The target was a bacterial thiamine-binding protein domain-containing protein.

Target sequence (possibly a single domain): MKVMIQVSVYPLGTEKIGERVMEAIQAISDMGLETFTNPMSTTISCELEDGLEALGKMYRAIGQDGKAIMNVTVSNACG

Starting nanobody, numbered sequentially along the chain: QVQLVESGGRLVQTGGSLRLSCAASGDTDSIFIVGWFRQAPGKEREFVAAILWSDGSPYYADSVAGRFTISRDNAKNTVALQMNSLKPEDTAIYYCAAHLGGVRGKLYGYWGQGTQVTVSS

Predicted complex (target, then binder):
């Protein structure tokens, strides 16, 4: 099932937000995902199963070093 | 589109230092992240370090943390990788790669040709 996933991460309790965001991005950098990045979020176009795996990798990476919120929207309506 | 050219790779002795440079040209205003990757013979390409373009926040692989420093020079659209306390295990081809914002594509969709770093024992 093809989906688009919009994801934003919000590290909590740190002033080094950029480093935590990059940690999340590096966790999925080898998956070959089609993405569109803007200042507020990254949108991933993928098979559902690959997208769910990516979200898990991202959250485990930033969550093991502190508290964080991950906001996710999943849609199959874009194609 | 962005073009990336690495330079500075050479032979150095164990314990030595080396500075790599990555010059970016083209649509550099769209750069979101620049990263360094490396590939040793017979091994898969691995992440080394990355820098967030907007504020200069760095991120390092555990294997290089404390020895390598990534930085950028906005005036010249260049990213540097300072490599200290080099080990034979650091021997690899080093690649500069970029992730652009506002463009549909793969993470790290733009790559340089690579520069060889050899650390002798």
């Amino acid at each position: 099932m093809k989906v688009m996933i919009q994801v934003s991460v919000y590290p909590l309790g740190t002033e080094k937000i950029g480093e935590r965001v990059m940690e999340a991005i590096q966790a999925i950098s080898d998956m070959g995902l089609e993405t569109f990045t803007n200042p507020m979020s990254t949108t991933i176009s993928c098979e559902l199963e690959d997208g769910l795996e990516a979200l898990g990798k991202m959250y485990r990476a930033i969550g093991q070093d502190g508290k964080a919120i991950m906001n996710v929207t999943v849609s199959n309506a874009c194609g | 589109q962005v073009q990336l050219v690495e330079s500075g790779g050479r032979l150095v002795q164990t314990g030595g230092s080396l500075r790599l440079s990555c010059a970016a040209s083209g649509d550099t205003d769209s750069i979101f992240i620049v990263g360094w990757f490396r590939q040793a013979p017979g091994k898969e390409r691995e992440f080394v370090a990355a820098i967030l373009w907007s504020d200069g926040s760095p991120y390092y692989a555990d294997s290089v943390a404390g020895r390598f420093t990534i930085s950028r020079d906005n005036a010249k659209n260049t990213v540097a990788l300072q490599m200290n306390s080099l080990k034979p295990e650091d021997t690899a081809i080093y690649y500069c790669a970029a992730h652009l914002g506002g463009v549909r594509g793969k993470l790290y969709g733009y790559w340089g040709q690579g520069t060889q770093v050899t650390v002798s024992s």

All structures and binding outcomes described here came from computational prediction, not from measurement.

The first variant changed nanobody Gly105 to Leu in CDR3, where the glycine backbone hydrogen-bonded to target Glu34 and Thr35. The substitution was predicted to impair binding severely, and the starting design remained the running best. No reliable complex emerged. A bulky hydrophobic side chain may have been hard to accommodate where the two backbones lay so close.

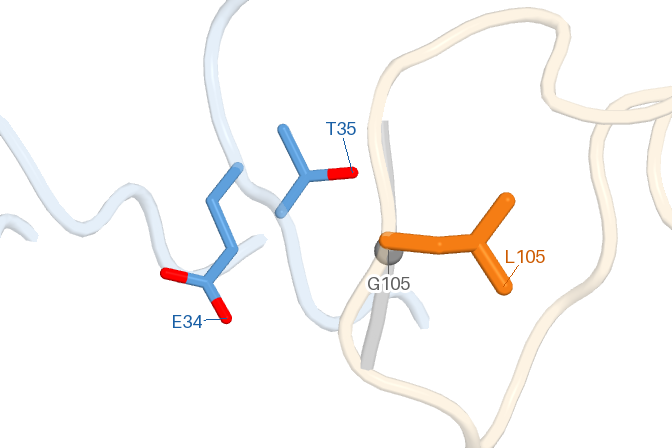
Gly105 to Leu is shown near target Glu34 and Thr35, with the old residue gray, the new one orange and target residues blue. Throughout, dashed lines are the polar contacts of just the one model drawn; the discussion ignores those that don't recur across predictions.

The next variant combined Ser57 to Glu in CDR2 with Val103 to Thr and Leu107 to Ile in CDR3. Ser57 had rested against target Gly18 and Glu19, Val103 had grazed Thr35 and Phe36, and Leu107 had contacted Ile28, Ser29 and Thr35. Together they were predicted to improve binding, and all were carried forward. Glu57 reached target Lys16 and hydrogen-bonded to the backbone of Gly18 and Glu19, despite the latter's like charge. Ile107 added target Ile25, while Thr103 stayed peripheral. The new hydrogen bonds and hydrophobic packing could both have contributed.

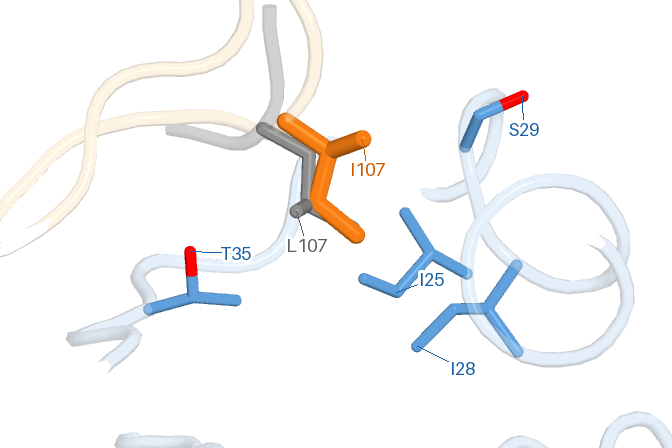
Leu107 to Ile is shown with target Ile25, Ile28, Ser29 and Thr35.

His99 to Gln replaced a CDR3 residue that lay against target Ile25 and hydrogen-bonded to Thr37. This was predicted to impair binding and was not kept. Gln99 only brushed target Thr35 and Thr37. Although glutamine can form hydrogen bonds, it apparently could not reproduce the placement of the rigid imidazole ring.

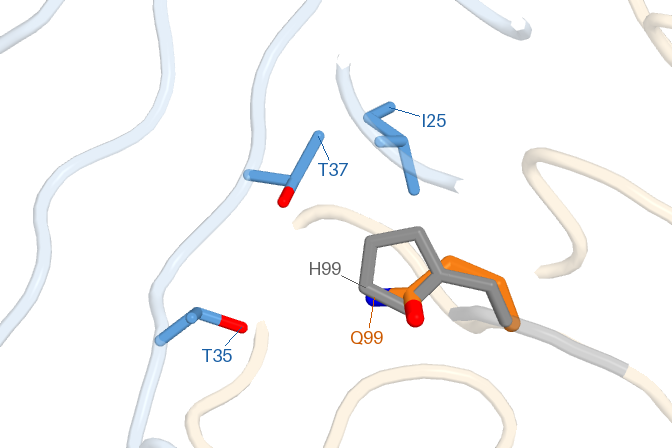
His99 to Gln is shown with target Ile25, Thr35 and Thr37.

Tyr59 to Arg, Arg104 to Lys and Ile107 to His were tested together. In CDR2, Tyr59 lay along the target helix at Glu19, Met22, Glu23 and Gln26. Arg104 touched target Phe36 and hydrogen-bonded to Ser45, and Ile107 sat among Ile25, Ile28, Ser29 and Thr35. The combination was predicted to impair binding greatly and was discarded. Its placement on the target was uncertain. Losing the aromatic ring or putting polar histidine beside the target's isoleucines may have been costly, but neither was tested alone.

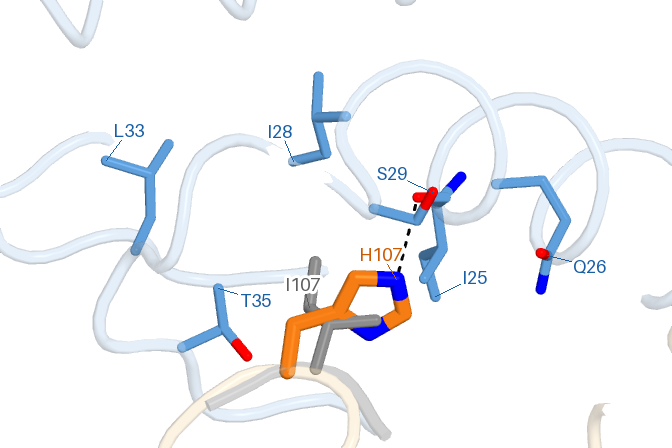
Ile107 to His is shown with target Ile25, Gln26, Ile28, Ser29, Leu33 and Thr35.

Another variant paired Glu57 to Tyr with Ile107 to Ser, altering the hydrogen-bond partner of the target's Gly18 and Glu19 backbone and the side chain packed against its Ile25 and Ile28. Predicted binding was sharply impaired, leaving the running best unchanged. No dependable binding geometry was found. Tyrosine lacks the carboxylate and serine offers little hydrophobic surface, so both contact sites may have suffered.

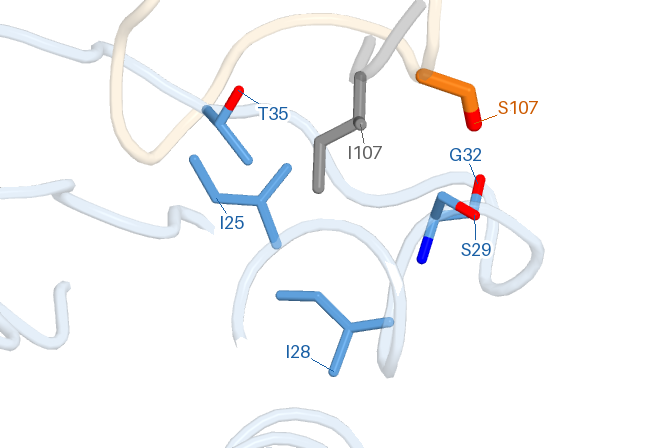
Ile107 to Ser, overlaid on the earlier design's pose, is shown with target Ile25, Ile28, Ser29, Gly32 and Thr35.

Thr103 to Ile altered a residue that only skimmed target Thr35, Phe36 and Thr37. Binding was predicted to stay about the same, and threonine was retained. Ile103 likewise made only glancing contact with target Thr35 and Phe36, which suggested that side-chain polarity mattered little here.

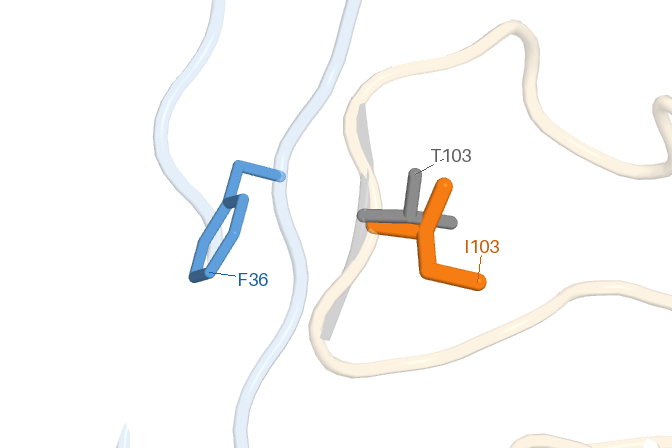
Thr103 to Ile is shown beside target Phe36.

Phe32 to Tyr in CDR1 was combined with Gly101 to Leu in CDR3. Phe32 had leaned on target Thr37, which Gly101 scarcely reached. The pair was predicted to improve binding and entered the running best. Tyr32 preserved the aromatic contact, and Leu101 settled against target Thr37 and Asn38, although nanobody His99 lost contact with Ile25. The extra surface covered by leucine was a plausible explanation, but the tyrosine hydroxyl could also have contributed.

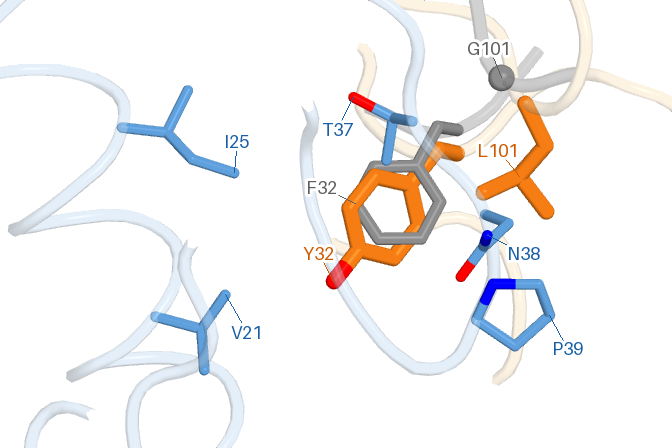
Phe32 to Tyr and Gly101 to Leu are shown with target Val21, Ile25, Thr37, Asn38 and Pro39.

Tyr59 to Val shortened the side chain spanning the target helix from Glu19 to Gln26. The change was predicted to impair binding, so tyrosine stayed. Val59 still met target Glu19, Met22 and Glu23 but fell short of Gln26. Nanobody Tyr108 gained a hydrogen bond to Gln26 and Tyr32 reached target Ile25, yet these apparently did not make up for the broad ring.

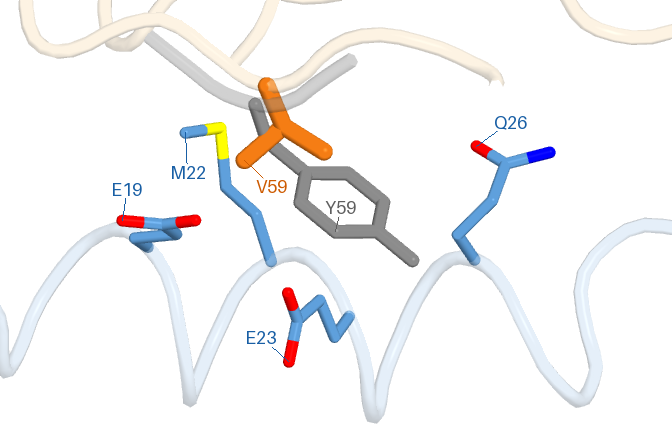
Tyr59 to Val is shown with target Glu19, Met22, Glu23 and Gln26.

Gly102 to Trp placed a large side chain on a CDR3 residue whose contact had been a backbone-to-backbone hydrogen bond with target Thr37. Predicted binding improved, and this variant became the running best. Trp102 kept the hydrogen bond and added packing against target Phe36, Asn38 and Pro39. The indole probably helped by covering aromatic and proline surfaces that glycine had left unused.

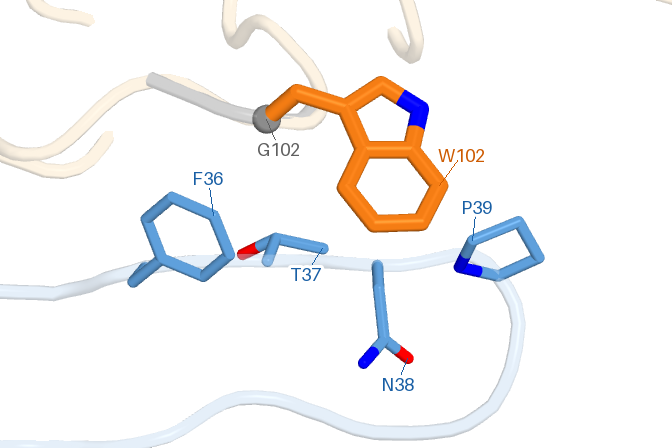
Gly102 to Trp is shown with target Phe36, Thr37, Asn38 and Pro39.

Arg104 to Thr and Tyr108 to Leu were introduced together in CDR3. In the running best, Arg104 lay against target Glu34 and Phe36, and Tyr108 against Ser29. A large impairment of binding was predicted, and neither was adopted. The complex could not be modelled with confidence. Losing a long, positive side chain near the target glutamate may have mattered, as may losing the tyrosine ring.

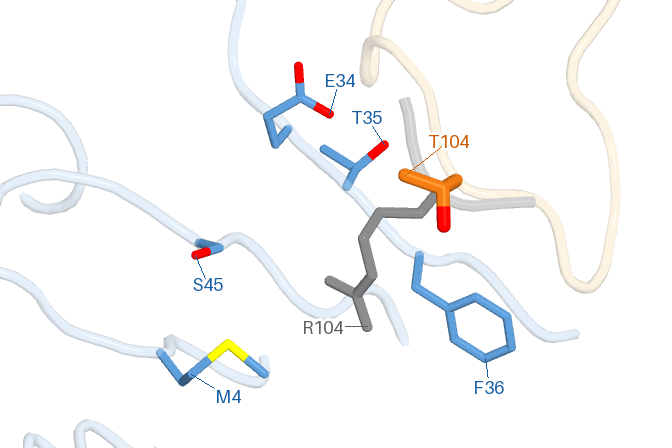
Arg104 to Thr is shown with target Met4, Glu34, Thr35, Phe36 and Ser45.

Tyr32 to Ala, Trp102 to Phe and Ile107 to Leu formed the next variant. Tyr32 had touched target Thr37, Trp102 had covered Phe36, Asn38 and Pro39, and Ile107 had contacted Ile25, Ile28, Ser29 and Thr35. The set was predicted to impair binding heavily and was dropped. Phe102 and Leu107 kept their predecessors' partners, whereas Ala32 made no stable contact. This pointed toward the missing ring at position 32, without excluding a poorer fit at the other sites.

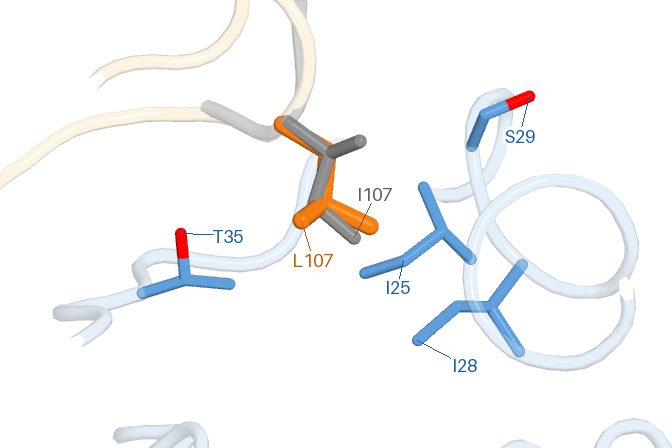
Ile107 to Leu is shown with target Ile25, Ile28, Ser29 and Thr35.

Glu57 to Ser and Ile107 to Leu restored the starting residues at the contacts with target Lys16, Gly18 and Glu19 and with the patch around Ile25 and Ile28. The reversion was predicted to impair binding, and the running best stood. Leu107 touched the same target residues as isoleucine, but Ser57 met only Gly18 and lacked the hydrogen bonds. The glutamate's interactions therefore seemed to outweigh any repulsion from target Glu19, although its effect was not isolated.

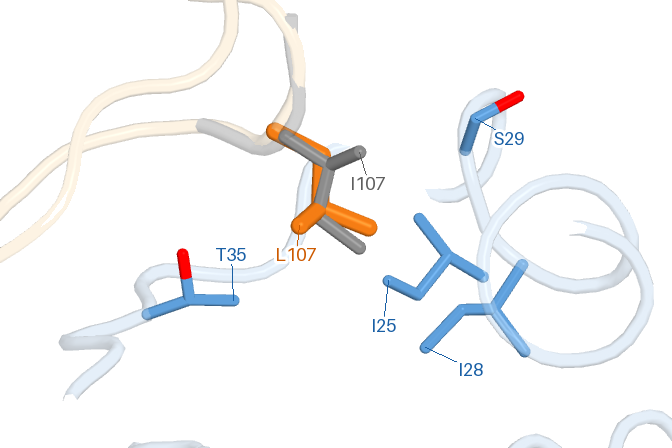
The Ile107 to Leu reversion is shown among target Ile25, Ile28, Ser29 and Thr35.

Tyr32 to Glu and Trp102 to Gly replaced the rings lying on target Thr37 and on Phe36, Asn38 and Pro39, respectively. Binding was predicted to be greatly impaired, and both rings were retained. Glu32 hardly reached target Thr37, and Gly102 kept only its backbone hydrogen bond. Backbone pairing apparently could not compensate for the lost aromatic packing.

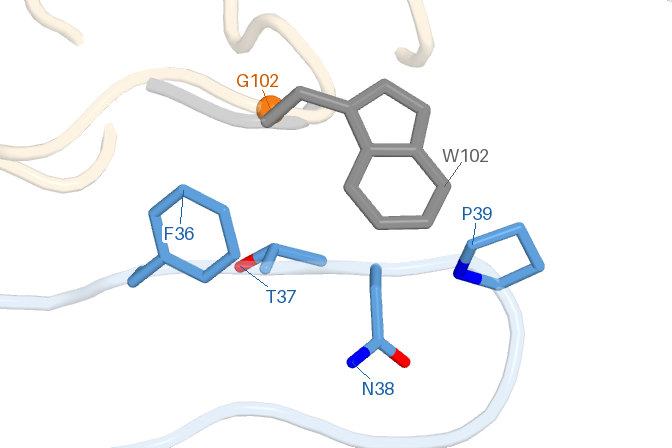
Trp102 to Gly is shown with target Phe36, Thr37, Asn38 and Pro39.

A further CDR3 variant combined His99 to Leu, Trp102 to Leu and Arg104 to Phe. His99 had hydrogen-bonded to target Thr37, Trp102 had covered the stretch from Phe36 to Pro39, and Arg104 had touched Glu34 and Phe36. These substitutions were predicted to impair binding severely and were not carried forward. No convincing docked arrangement resulted. Hydrophobicity alone seemed unable to replace the hydrogen bonding, ring surface and charge removed together.

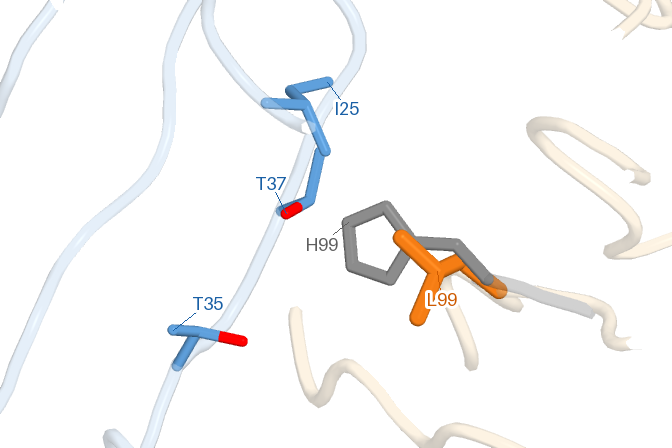
His99 to Leu, superimposed on the earlier design's pose, is shown with target Ile25, Thr35 and Thr37.

Tyr59 to Ala was tested with Leu100 to Gln and Leu101 to Gln. Tyr59 had spanned the target helix, Leu100 had just reached Thr37, and Leu101 had rested on Thr37 and Asn38. The prediction was for greatly impaired binding, so the running best was kept. Ala59 lost target Glu23 and Gln26, Gln101 lost Asn38, and Gln100 remained marginal. Reduced packing on both the helix and the strand was the likely cause.

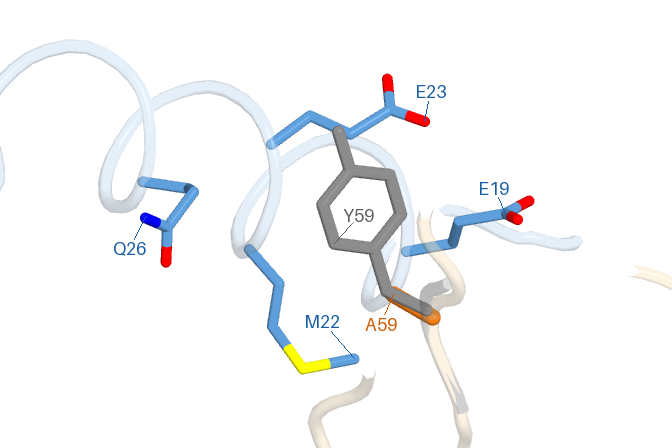
Tyr59 to Ala is shown with target Glu19, Met22, Glu23 and Gln26.

Tyr32 to Val put a short, branched side chain in place of the ring against target Thr37. By itself, this was predicted to impair binding strongly, and it was rejected. Val32 held no consistent contact, and gains elsewhere, including a hydrogen bond from nanobody Tyr108 to target Gln26, did not compensate. As the alanine and glutamate variants had suggested, this position appeared to need the reach and flat surface of an aromatic ring.

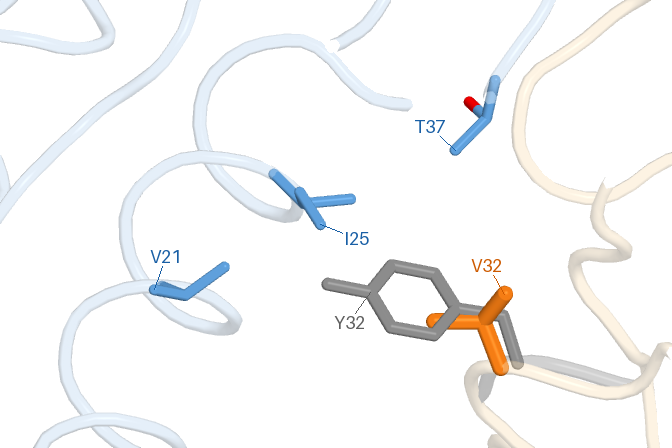
Tyr32 to Val is shown with target Val21, Ile25 and Thr37.

Pro58 to Gly altered a CDR2 residue at the fringe of target Glu19 and Met22. No appreciable change in binding was predicted, and proline remained. Gly58 was equally peripheral, suggesting that neither the proline ring nor its rigidity contributed much.

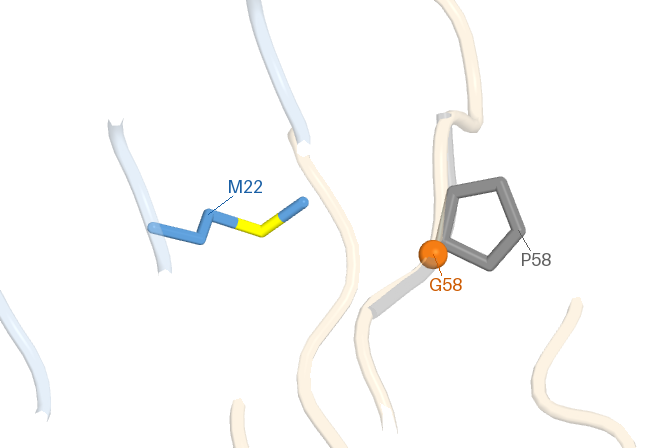
Pro58 to Gly is shown beside target Met22.

Gly105 to Asp was paired with Ile107 to Pro. Gly105 had hydrogen-bonded through its backbone to target Thr35, and Ile107 had contacted Ile25, Ile28, Ser29 and Thr35. This variant was predicted to impair binding and was set aside. Asp105 preserved the backbone bonds, so glycine was not strictly required for them. Pro107 lost target Ile25 and Ile28, and nanobody Tyr108 lost Ser29. Weaker hydrophobic packing was a likely cause, although an acid near target Glu34 might also have been unfavorable.

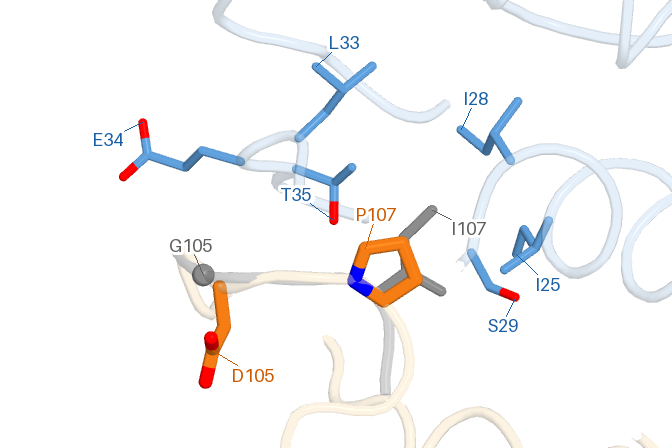
Ile107 to Pro and Gly105 to Asp are shown with target Ile25, Ile28, Ser29, Leu33, Glu34 and Thr35.

The best design overall carried Phe32 to Tyr, Ser57 to Glu, Gly101 to Leu, Gly102 to Trp, Val103 to Thr and Leu107 to Ile. It was predicted to bind far better than the starting nanobody, with moderate confidence in the modelled interface.

Final sequence: QVQLVESGGRLVQTGGSLRLSCAASGDTDSIYIVGWFRQAPGKEREFVAAILWSDGEPYYADSVAGRFTISRDNAKNTVALQMNSLKPEDTAIYYCAAHLLWTRGKIYGYWGQGTQVTVSS

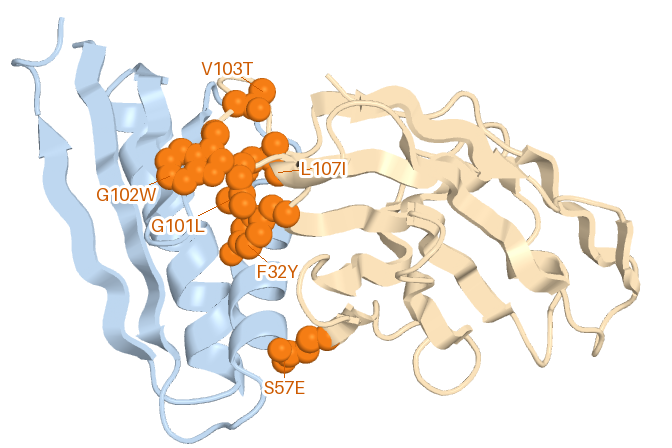
The final complex is shown with the target pale blue, the nanobody pale orange and side chains differing from the start as orange spheres.

Overall, the predictions favored a binder that gripped both the target's Thr35 to Asn38 strand and the neighboring helix. Along the strand, they favored backbone hydrogen bonds from nanobody positions 102 and 105, an aromatic ring at 32 and histidine at 99 against target Thr37, and tryptophan at 102 over target Phe36 and Pro39. Along the helix, they favored tyrosine at 59, long enough to reach target Gln26.

Evidence from combined substitutions also supported glutamate at 57 for the backbone at the start of the target helix, leucine at 101, arginine at 104 near target Glu34, and a branched hydrophobic residue at 107 against target Ile25 and Ile28. Positions 58 and 103 tolerated the changes tried. The predictions argued against shrinking the aromatic side chains at 32, 59 and 102, exchanging His99 for glutamine or placing leucine at 105, and, less directly, against polar residues or proline at 107.